Side-chain substitutions in a minibinder against a bacterial thioredoxin family protein

The starting design was a 92-residue minibinder that rested its first and third helices against a bacterial thioredoxin family protein. Every structure and outcome described here is a computed prediction, untested by experiment.

Target sequence: MLFRKKEENNENKNTRIKVLGSGCSKCNELEKNTKEVLKDLNIDEEVAHIKDFKEIMKYGVMTTPVLLVDEKILVSGRVPNIKELKELIQENI

Starting design: SMARRVSREVERLFRALVRVVEMPISLSEKVRLYRKIVRKAVRVYKKAKGSRVGQQRVKDFLQFIKAYLQQKYGDKPEFNEIFDIIDAVLND

Predicted complex (target, then binder):
């Protein structure tokens, strides 16, 4: 047993912004666009890209790519253009 | 409503998918269980006739399963029937 699994100081667990997808072109495009928007908005947050379908399934999503911010689904199954993505991120970060 | 009922059925099938993914069982048993899940999804799709939203939710689920199975087992001919069943719905 032991309590070591209780440690919560993980950057991956604390990453507010996650892109879920297998690394297909749309998934990579969503990640790239998300990083670009964060830079444009001067938001200092990392983007975790979760590619393992077993891990993706734990988030309860059935489509890819998915953009999560603070565990909320902002985008599912598509890649918004930069303008739309900025609005979505600003409203939810 | 029909769409809400379909969503519940799809959620049940998704939970079954997650269970099978985690099972430490043989390839042949995985194929058998994945086929059962896919065939159940086809039945839900057919029952959702008349609900575009409901049918689309089943298509989304089948697209997700296909993507996973292709990534994991795309080179295994044992899954060809499963892919054919999925594609028949997706191309409907």
């Amino acid at each position: 047993m032991l309590f070591r699994k209780k440690e919560e100081n993980n950057e991956n667990k604390n990453t507010r912004i996650k892109v879920l997808g297998s690394g297909c072109s749309k998934c990579n495009e969503l990640e790239k666009n998300t990083k670009e928007v964060l830079k444009d908005l001067n938001i200092d947050e990392e983007v975790a890209h979760i590619k393992d379908f077993k891990e993706i399934m734990k988030y309860g999503v059935m489509t890819t790519p998915v953009l999560l911010v603070d565990e909320k689904i902002l985008v599912s199954g598509r890649v918004p253009n930069i303008k739309e993505l900025k609005e979505l991120i600003q409203e939810n970060i | 409503s029909m769409a809400r009922r379909v969503s519940r059925e799809v959620e049940r099938l998704f939970r079954a998918l997650v269970r099978v993914v985690e099972m430490p069982i043989s390839l042949s048993e995985k194929v058998r269980l994945y086929r059962k899940i896919v065939r159940k999804a086809v039945r839900v799709y057919k029952k959702a006739k008349g609900s575009r939203v409901g049918q689309q939710r089943v298509k989304d689920f089948l697209q997700f399963i296909k993507a996973y199975l292709q990534q994991k087992y795309g080179d295994k001919p044992e899954f060809n029937e499963i892919f054919d069943i999925i594609d028949a719905v997706l191309n409907d």

From binder helix 1, Phe14, Leu17, Val18 and Val21 gathered around target Met57, while Val10 met target Met62. From helix 3, Phe64, Ala67, Tyr68 and Gln71 lay against target Phe53, Phe61 against target Met62, and Asp60 against target Thr63. Each candidate was made from the running best, initially this design, and compared with it. Residues are the binder's unless marked as the target's.

Candidate 1 combined p.Phe14Lys, p.Leu17Phe and p.Asp60Leu. Phe14 had covered target Met57 and the target loop from Gly60 to Met62, Leu17 had touched target Met57, and Asp60 target Thr63. Predicted binding was reduced. No reliable pose emerged, perhaps because lysine brought a charge onto a largely nonpolar patch.

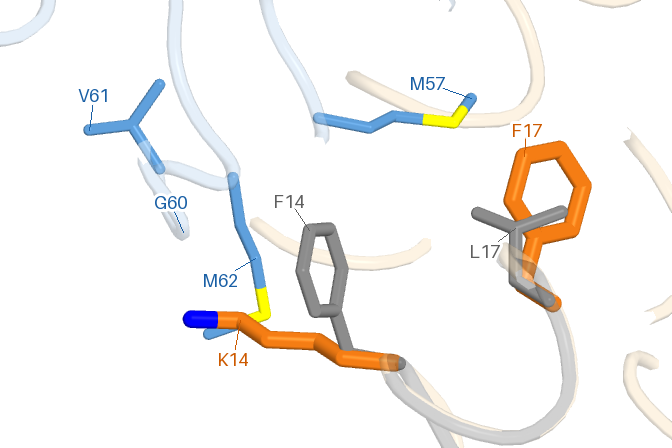
The substitutions p.Phe14Lys and p.Leu17Phe are overlaid on the earlier pose near target Met57 and Met62, with old side chains gray, new ones orange and target residues blue. Dashes in these pictures mark polar contacts in a single prediction; the description keeps to bonds found in a majority of the models.

Candidate 2 carried p.Leu17Met, p.Phe64Arg and p.Ala67Arg. Leu17 had met target Met57, Phe64 had spanned target Phe53, Ile56, Met57 and Met62, and Ala67 had adjoined target Phe53. The set reduced predicted binding and left the placement uncertain. Two arginines would probably be costly to bury among these hydrophobic residues.

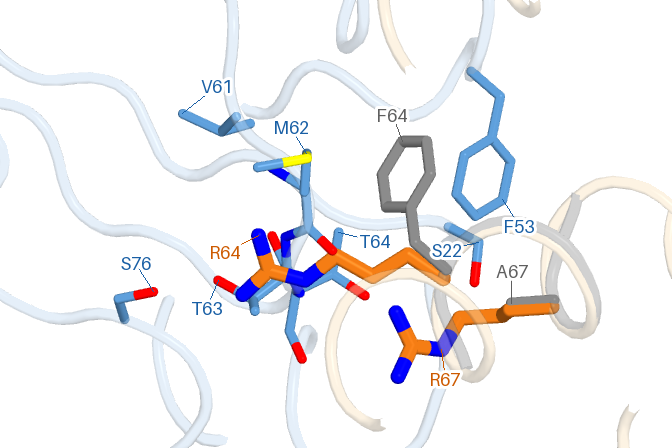
Overlaid on the earlier pose, p.Phe64Arg and p.Ala67Arg appear with target Phe53 and Met62.

Candidate 3 paired p.Glu11Arg with p.Glu22His in helix 1. Glu11 had lacked a lasting contact, and Glu22 had only grazed target Lys54. Predicted binding was greatly improved, and this became the running best. Arg11 hydrogen-bonded to the backbone of target Gly60 and lay against target Met62, His22 settled against target Lys54, and Gln71 gained a hydrogen bond to the backbone of target Phe53. Arginine plausibly suited this loop because its long stem can cover methionine while its tip reaches a backbone oxygen, although neither substitution was tried alone.

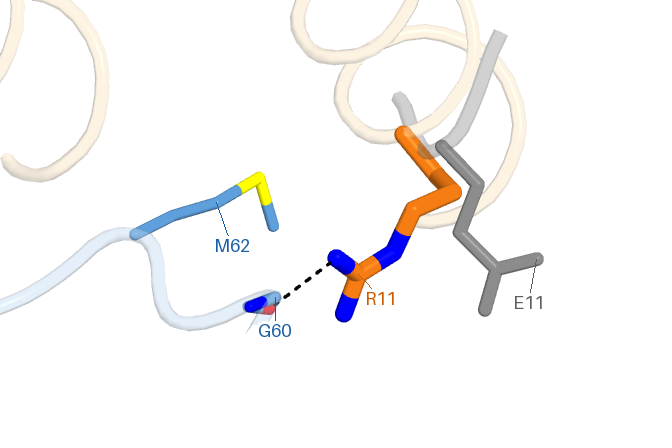
Target Gly60 and Met62 are shown beside p.Glu11Arg.

Candidate 4 introduced p.Arg11Phe, p.Asp60Tyr and p.Gln71Tyr. Arg11 had bonded to the target backbone at Gly60, and Gln71 to that of target Lys51 and Phe53, while Asp60 had touched target Thr63. Predicted binding was sharply reduced, with no dependable pose. The rings probably could not reproduce those hydrogen bonds.

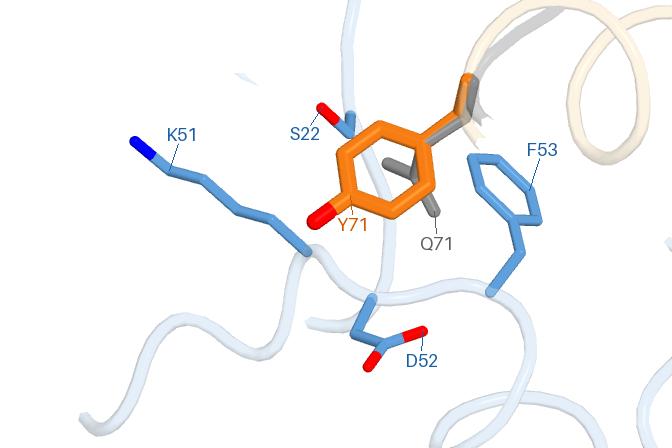
The earlier pose frames p.Gln71Tyr with target Lys51, Asp52 and Phe53.

Candidate 5 made p.Phe64Thr and p.Gln71Met in helix 3. Phe64 by now also reached target Thr63 and Thr64, and Gln71 had held the target backbone. A large reduction in predicted binding followed, and the complex was poorly defined. Threonine is much smaller than phenylalanine, and methionine's side chain cannot donate hydrogen bonds, so either could have contributed.

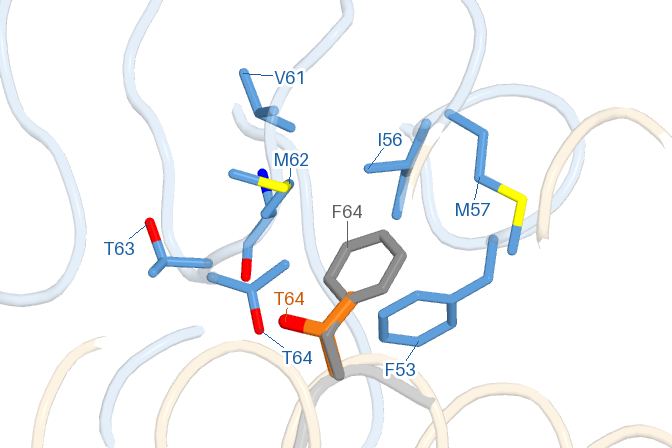
Target Phe53, Ile56 and Met62 accompany p.Phe64Thr, laid onto the earlier pose.

In candidate 6, p.Asp60Pro and p.Phe64Ala replaced a neighbor of target Thr63 and the ring between target Phe53 and Met62. Predicted binding was strongly reduced. No trustworthy pose remained; proline may have distorted helix 3, and alanine may have left a cavity.

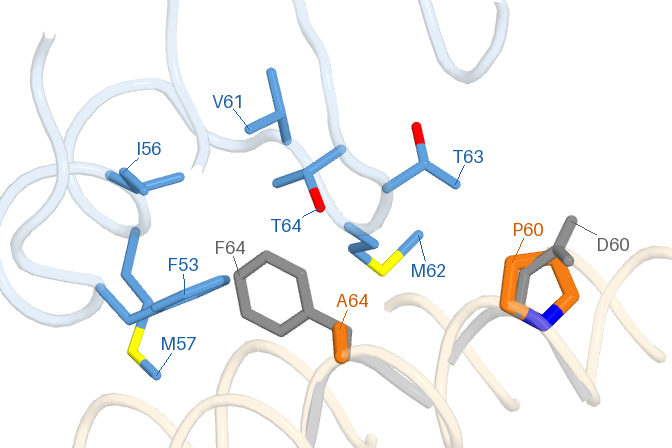
On the earlier pose, p.Phe64Ala and p.Asp60Pro are drawn with target Phe53, Met62 and Thr63.

Candidate 7 brought together p.Arg11Met, p.Phe64Met and p.Tyr68Phe. Arg11 had bonded to target Gly60, and both rings had contacted target Phe53 and Met57. These changes greatly reduced predicted binding, leaving the new contacts uncertain. Methionine presumably replaced neither arginine's polar tip nor phenylalanine's flat face.

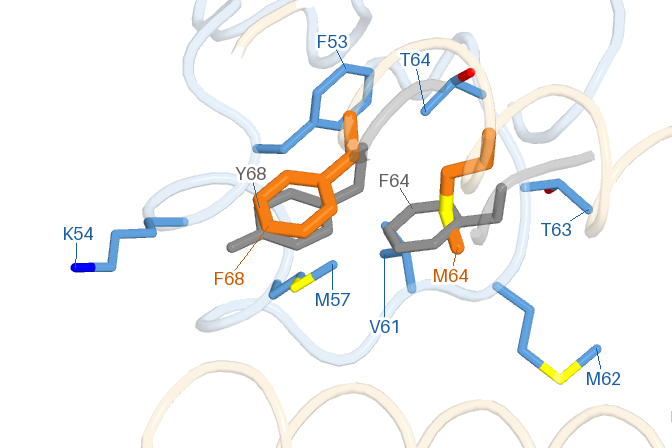
The view shows p.Phe64Met and p.Tyr68Phe with target Phe53 and Met57.

Candidate 8 joined p.Phe14Arg to p.Arg57Met. Phe14 had rested on target Met57, Gly60 and Met62, whereas Arg57 in helix 3 had no regular partner. Predicted binding was much reduced, and the binder could not be placed reliably. A charge between the two target methionines was the likelier cause.

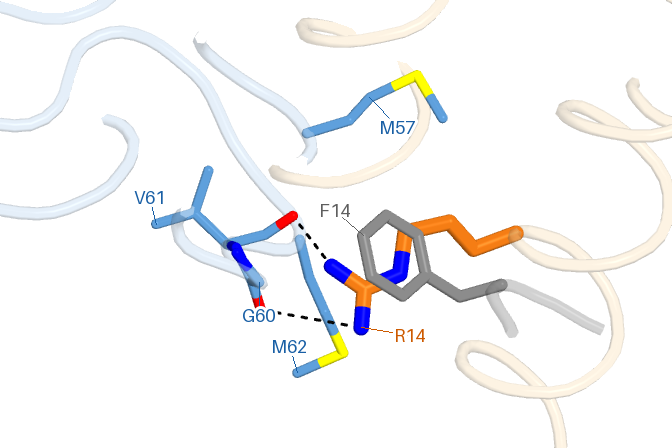
Target Met57, Gly60 and Met62 appear around p.Phe14Arg.

Candidate 9 applied p.Phe64Met and p.Ala67Met to two residues touching target Phe53. The result was greatly reduced predicted binding without a settled pose. Losing the ring may have loosened the packing, or the longer side chain at position 67 may have crowded it.

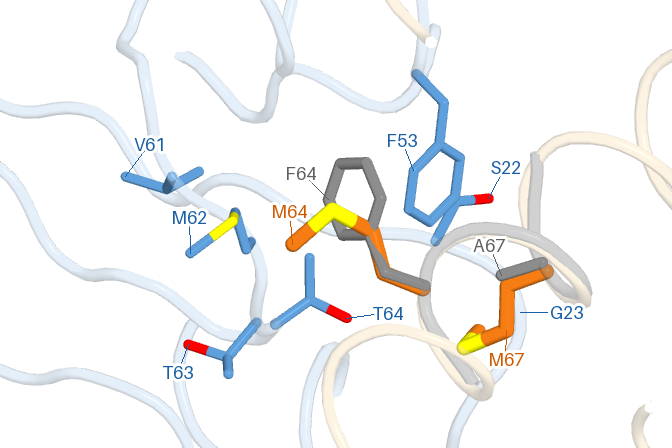
An overlay on the earlier pose shows p.Phe64Met and p.Ala67Met near target Phe53 and Met62.

Candidate 10 contained p.Arg11Tyr, p.Phe61Tyr and p.Phe64Tyr. Arg11 had engaged target Gly60, Phe61 had brushed target Met62, and Phe64 had occupied the center of the site. Predicted binding was severely reduced. The pose was unclear, but burying unpaired hydroxyls and losing arginine's hydrogen bond were both plausible costs.

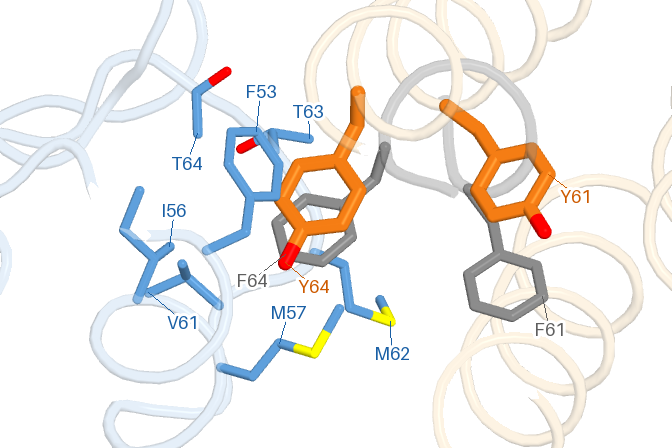
Here p.Phe64Tyr and p.Phe61Tyr are shown with target Phe53, Ile56 and Met62.

Candidate 11 comprised p.Ala16Glu, p.His22Asn and p.Lys36Arg. His22 had leaned on target Lys54; Ala16 in helix 1 and Lys36 in helix 2 had made no persistent target contact. Predicted binding improved, and all three passed into the running best. Asn22 only skimmed target Lys54 and the other two still lacked partners, so the contacts did not explain the gain.

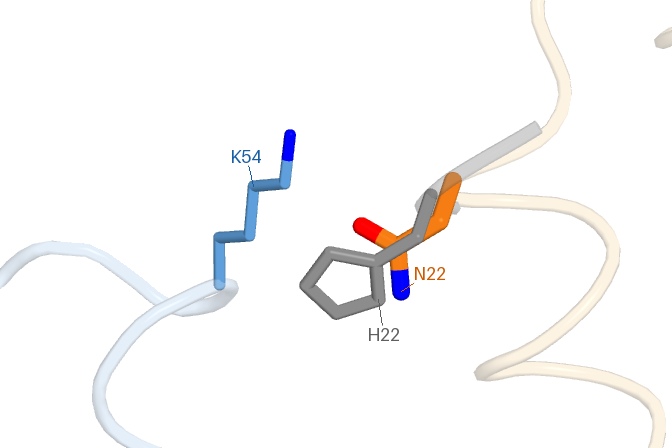
Target Lys54 is drawn beside p.His22Asn.

Candidate 12 used p.Phe14Tyr, p.Phe61Met and p.Phe64Ile, changing three rings that had converged on target Met62. Predicted binding was heavily reduced, and no convincing pose was found. An added hydroxyl, a flexible chain and a branched one may together have spoiled the fit around that methionine.

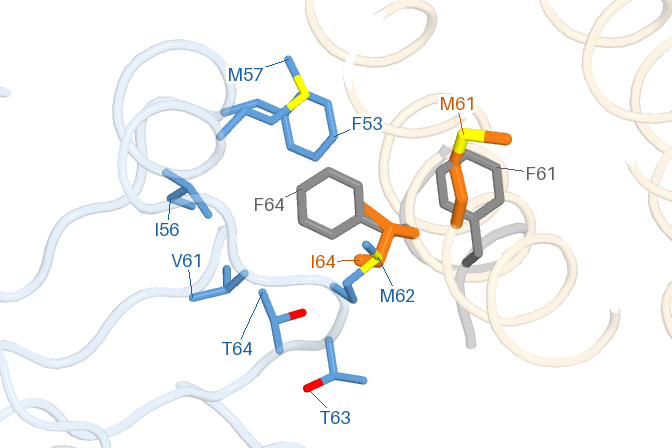
The close-up shows p.Phe64Ile and p.Phe61Met with target Phe53 and Met62.

Candidate 13 combined p.Phe14Ile, p.Val21Phe and p.Asp60Met. Phe14 had bridged target Met57 and Met62, Val21 had touched target Lys54 and Met57, and Asp60 target Thr63. This greatly reduced predicted binding and left the arrangement in doubt. Isoleucine may have lacked the reach needed at position 14, or phenylalanine may have overfilled position 21.

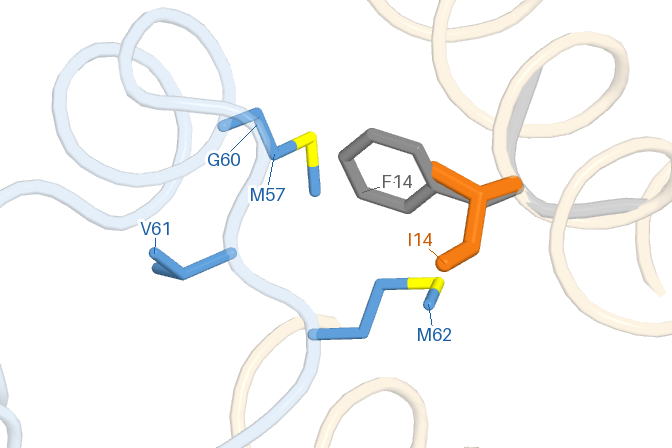
Laid onto the earlier pose, p.Phe14Ile appears with target Met57, Gly60 and Met62.

Candidate 14 carried p.Val10Leu, p.Phe14Gln and p.Tyr34Phe. Val10 had met target Met62, Phe14 had covered target Met57, Gly60 and Met62, and Tyr34 in helix 2 had no stable target contact. Predicted binding was reduced. Leu10 and Gln14 both touched target Met62, but position 14 lost target Met57 and Gly60, suggesting that a narrow, polar side chain covered this patch poorly.

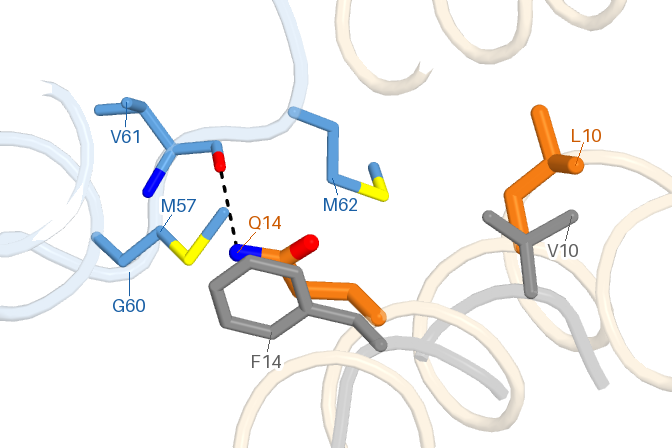
Target Met57, Gly60 and Met62 are shown with p.Phe14Gln and p.Val10Leu.

Candidate 15 introduced p.Val10Leu, p.Gly54Ala and p.Tyr68Phe. Val10 had contacted target Met62, Gly54 in helix 3 had lacked a consistent partner, and Tyr68 had lain against target Phe53 and Met57. Improved predicted binding made this the running best. Phe68 kept both neighbors, Leu10 only brushed target Met62, and Ala54 gained no lasting contact. Alanine may have steadied the helix, or shedding the hydroxyl may have suited the nonpolar surface, but the contacts singled out no cause.

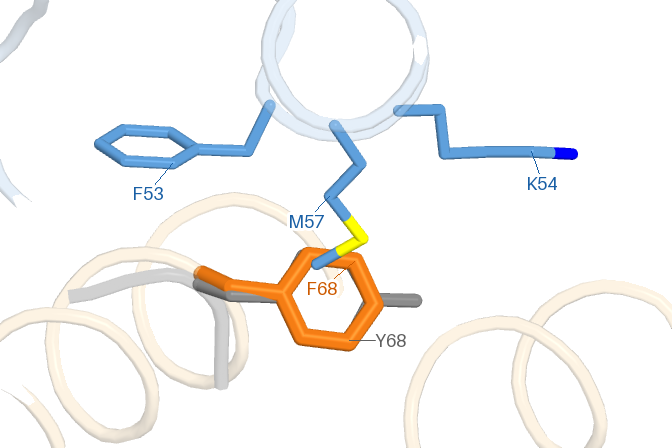
The substitution p.Tyr68Phe is shown near target Phe53, Lys54 and Met57.

Candidate 16 paired p.Phe61Tyr with p.Phe64Trp. Both old rings had touched target Met62, with Phe64 extending across to target Phe53 and Ile56. Predicted binding was sharply reduced, with no secure pose. Both replacements were aromatic, so their extra size or polarity was probably the difficulty.

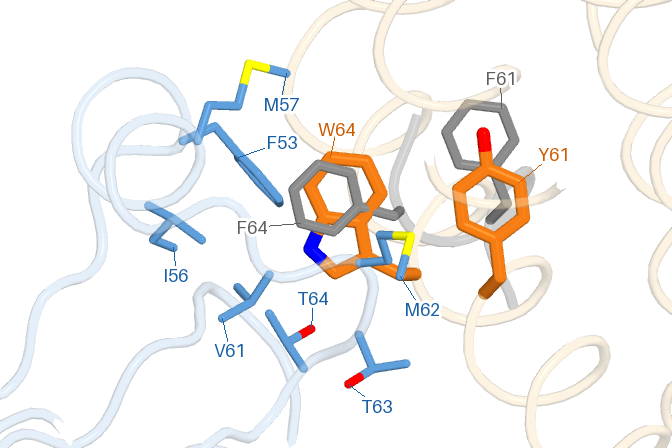
Target Phe53, Ile56 and Met62 accompany p.Phe64Trp and p.Phe61Tyr.

Candidate 17 made p.Phe14Ala, p.Leu17Met and p.Asp60Glu. Phe14 and Leu17 had shared target Met57, while Asp60 had lightly touched target Met62 and Thr63. There was a large reduction in predicted binding. The pose was unresolved, though removing the ring seemed a likelier cause than the two milder exchanges.

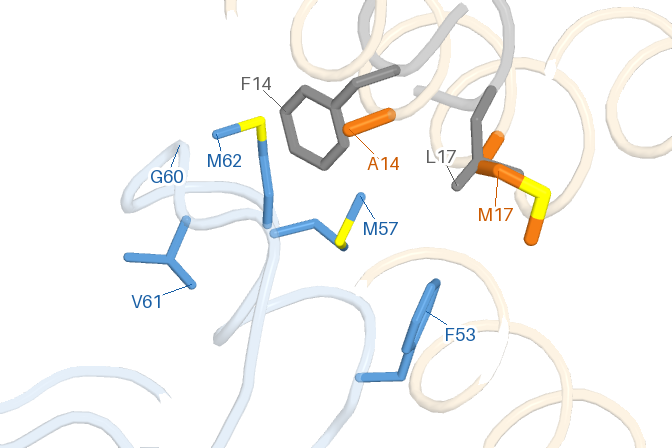
The view places p.Phe14Ala and p.Leu17Met beside target Met57 and Met62.

Candidate 18 contained p.Arg11Ala, p.Leu17His and p.Asp60Val. Arg11 had bonded to target Gly60, Leu17 had rested on target Met57, and Asp60 had grazed target Met62 and Thr63. Predicted binding was strongly reduced, and placement became unreliable. Alanine could not supply arginine's hydrogen bond, and polar histidine or valine's poor helix preference may have added to the cost.

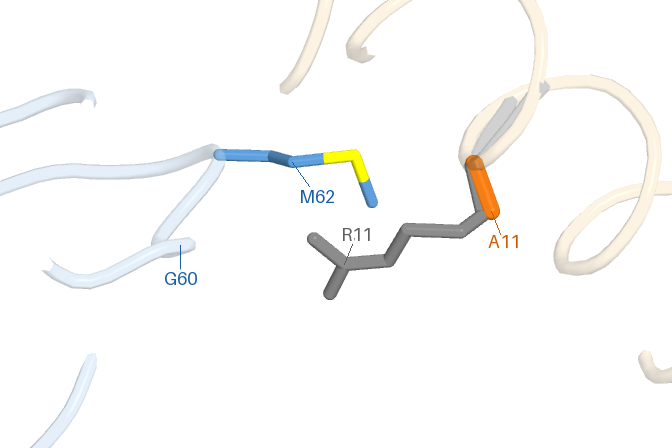
On the earlier pose, p.Arg11Ala is drawn with target Gly60 and Met62.

Candidate 19 combined p.Phe14Gln, p.Ala67Gly and p.Phe68Tyr. Phe14 had covered target Met57, Gly60 and Met62, and the other two had adjoined target Phe53. Together they greatly reduced predicted binding. Gln14 kept target Met62 and hydrogen-bonded to the backbone of target Val61, but lost target Met57 and Gly60. Gly67 scarcely reached target Phe53, while Tyr68 retained the ring's contacts. The new hydrogen bond apparently did not compensate for the lost packing.

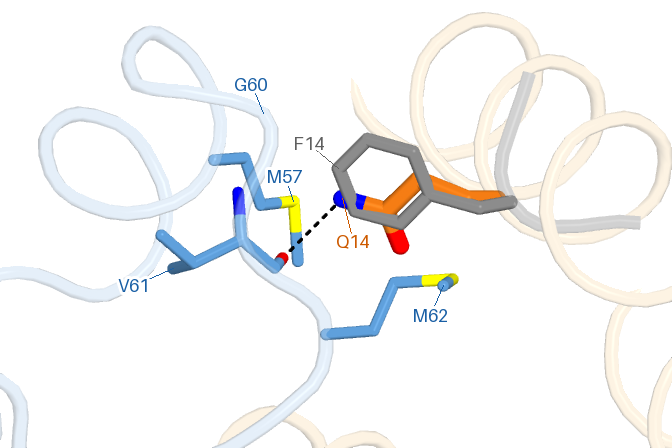
Target Met57, Gly60, Val61 and Met62 appear with p.Phe14Gln.

Candidate 15 was the overall best, with predicted binding greatly improved over the start and a confidently modelled interface. It carried p.Val10Leu, p.Glu11Arg, p.Ala16Glu, p.Glu22Asn, p.Lys36Arg, p.Gly54Ala and p.Tyr68Phe.

Final design: SMARRVSRELRRLFRELVRVVNMPISLSEKVRLYRRIVRKAVRVYKKAKGSRVAQQRVKDFLQFIKAFLQQKYGDKPEFNEIFDIIDAVLND

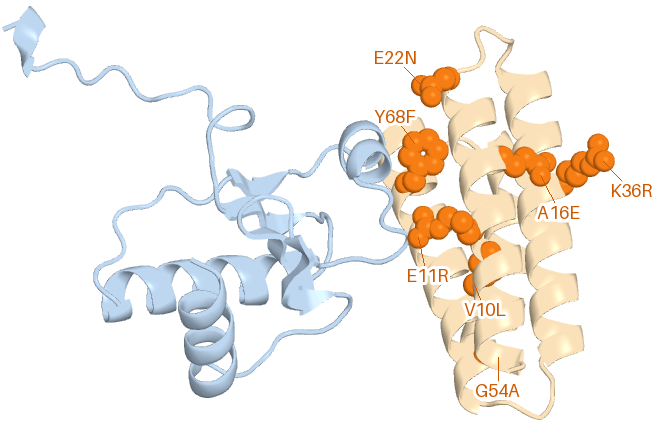
The final complex shows the target in pale blue and the binder in pale orange, with side chains that differ from the start as orange spheres.

Against this target, the predictions favored a close-fitting hydrophobic surface over target Phe53, Met57 and Met62. Phe14 and Phe64 formed its center, supported by Phe61 and Phe68, aliphatic side chains at positions 17, 18 and 21, and a small alanine at 67. At the edges, they favored long polar side chains able to hydrogen-bond to the target backbone: Arg11 to target Gly60, and Gln71 to target Lys51 and Phe53. They argued against giving up those bonds or putting charged, smaller or bulkier residues at positions 14 and 64. Every candidate that replaced either ring, or Asp60, had reduced predicted binding, although each also carried other substitutions, so the cost of any single one remained an inference.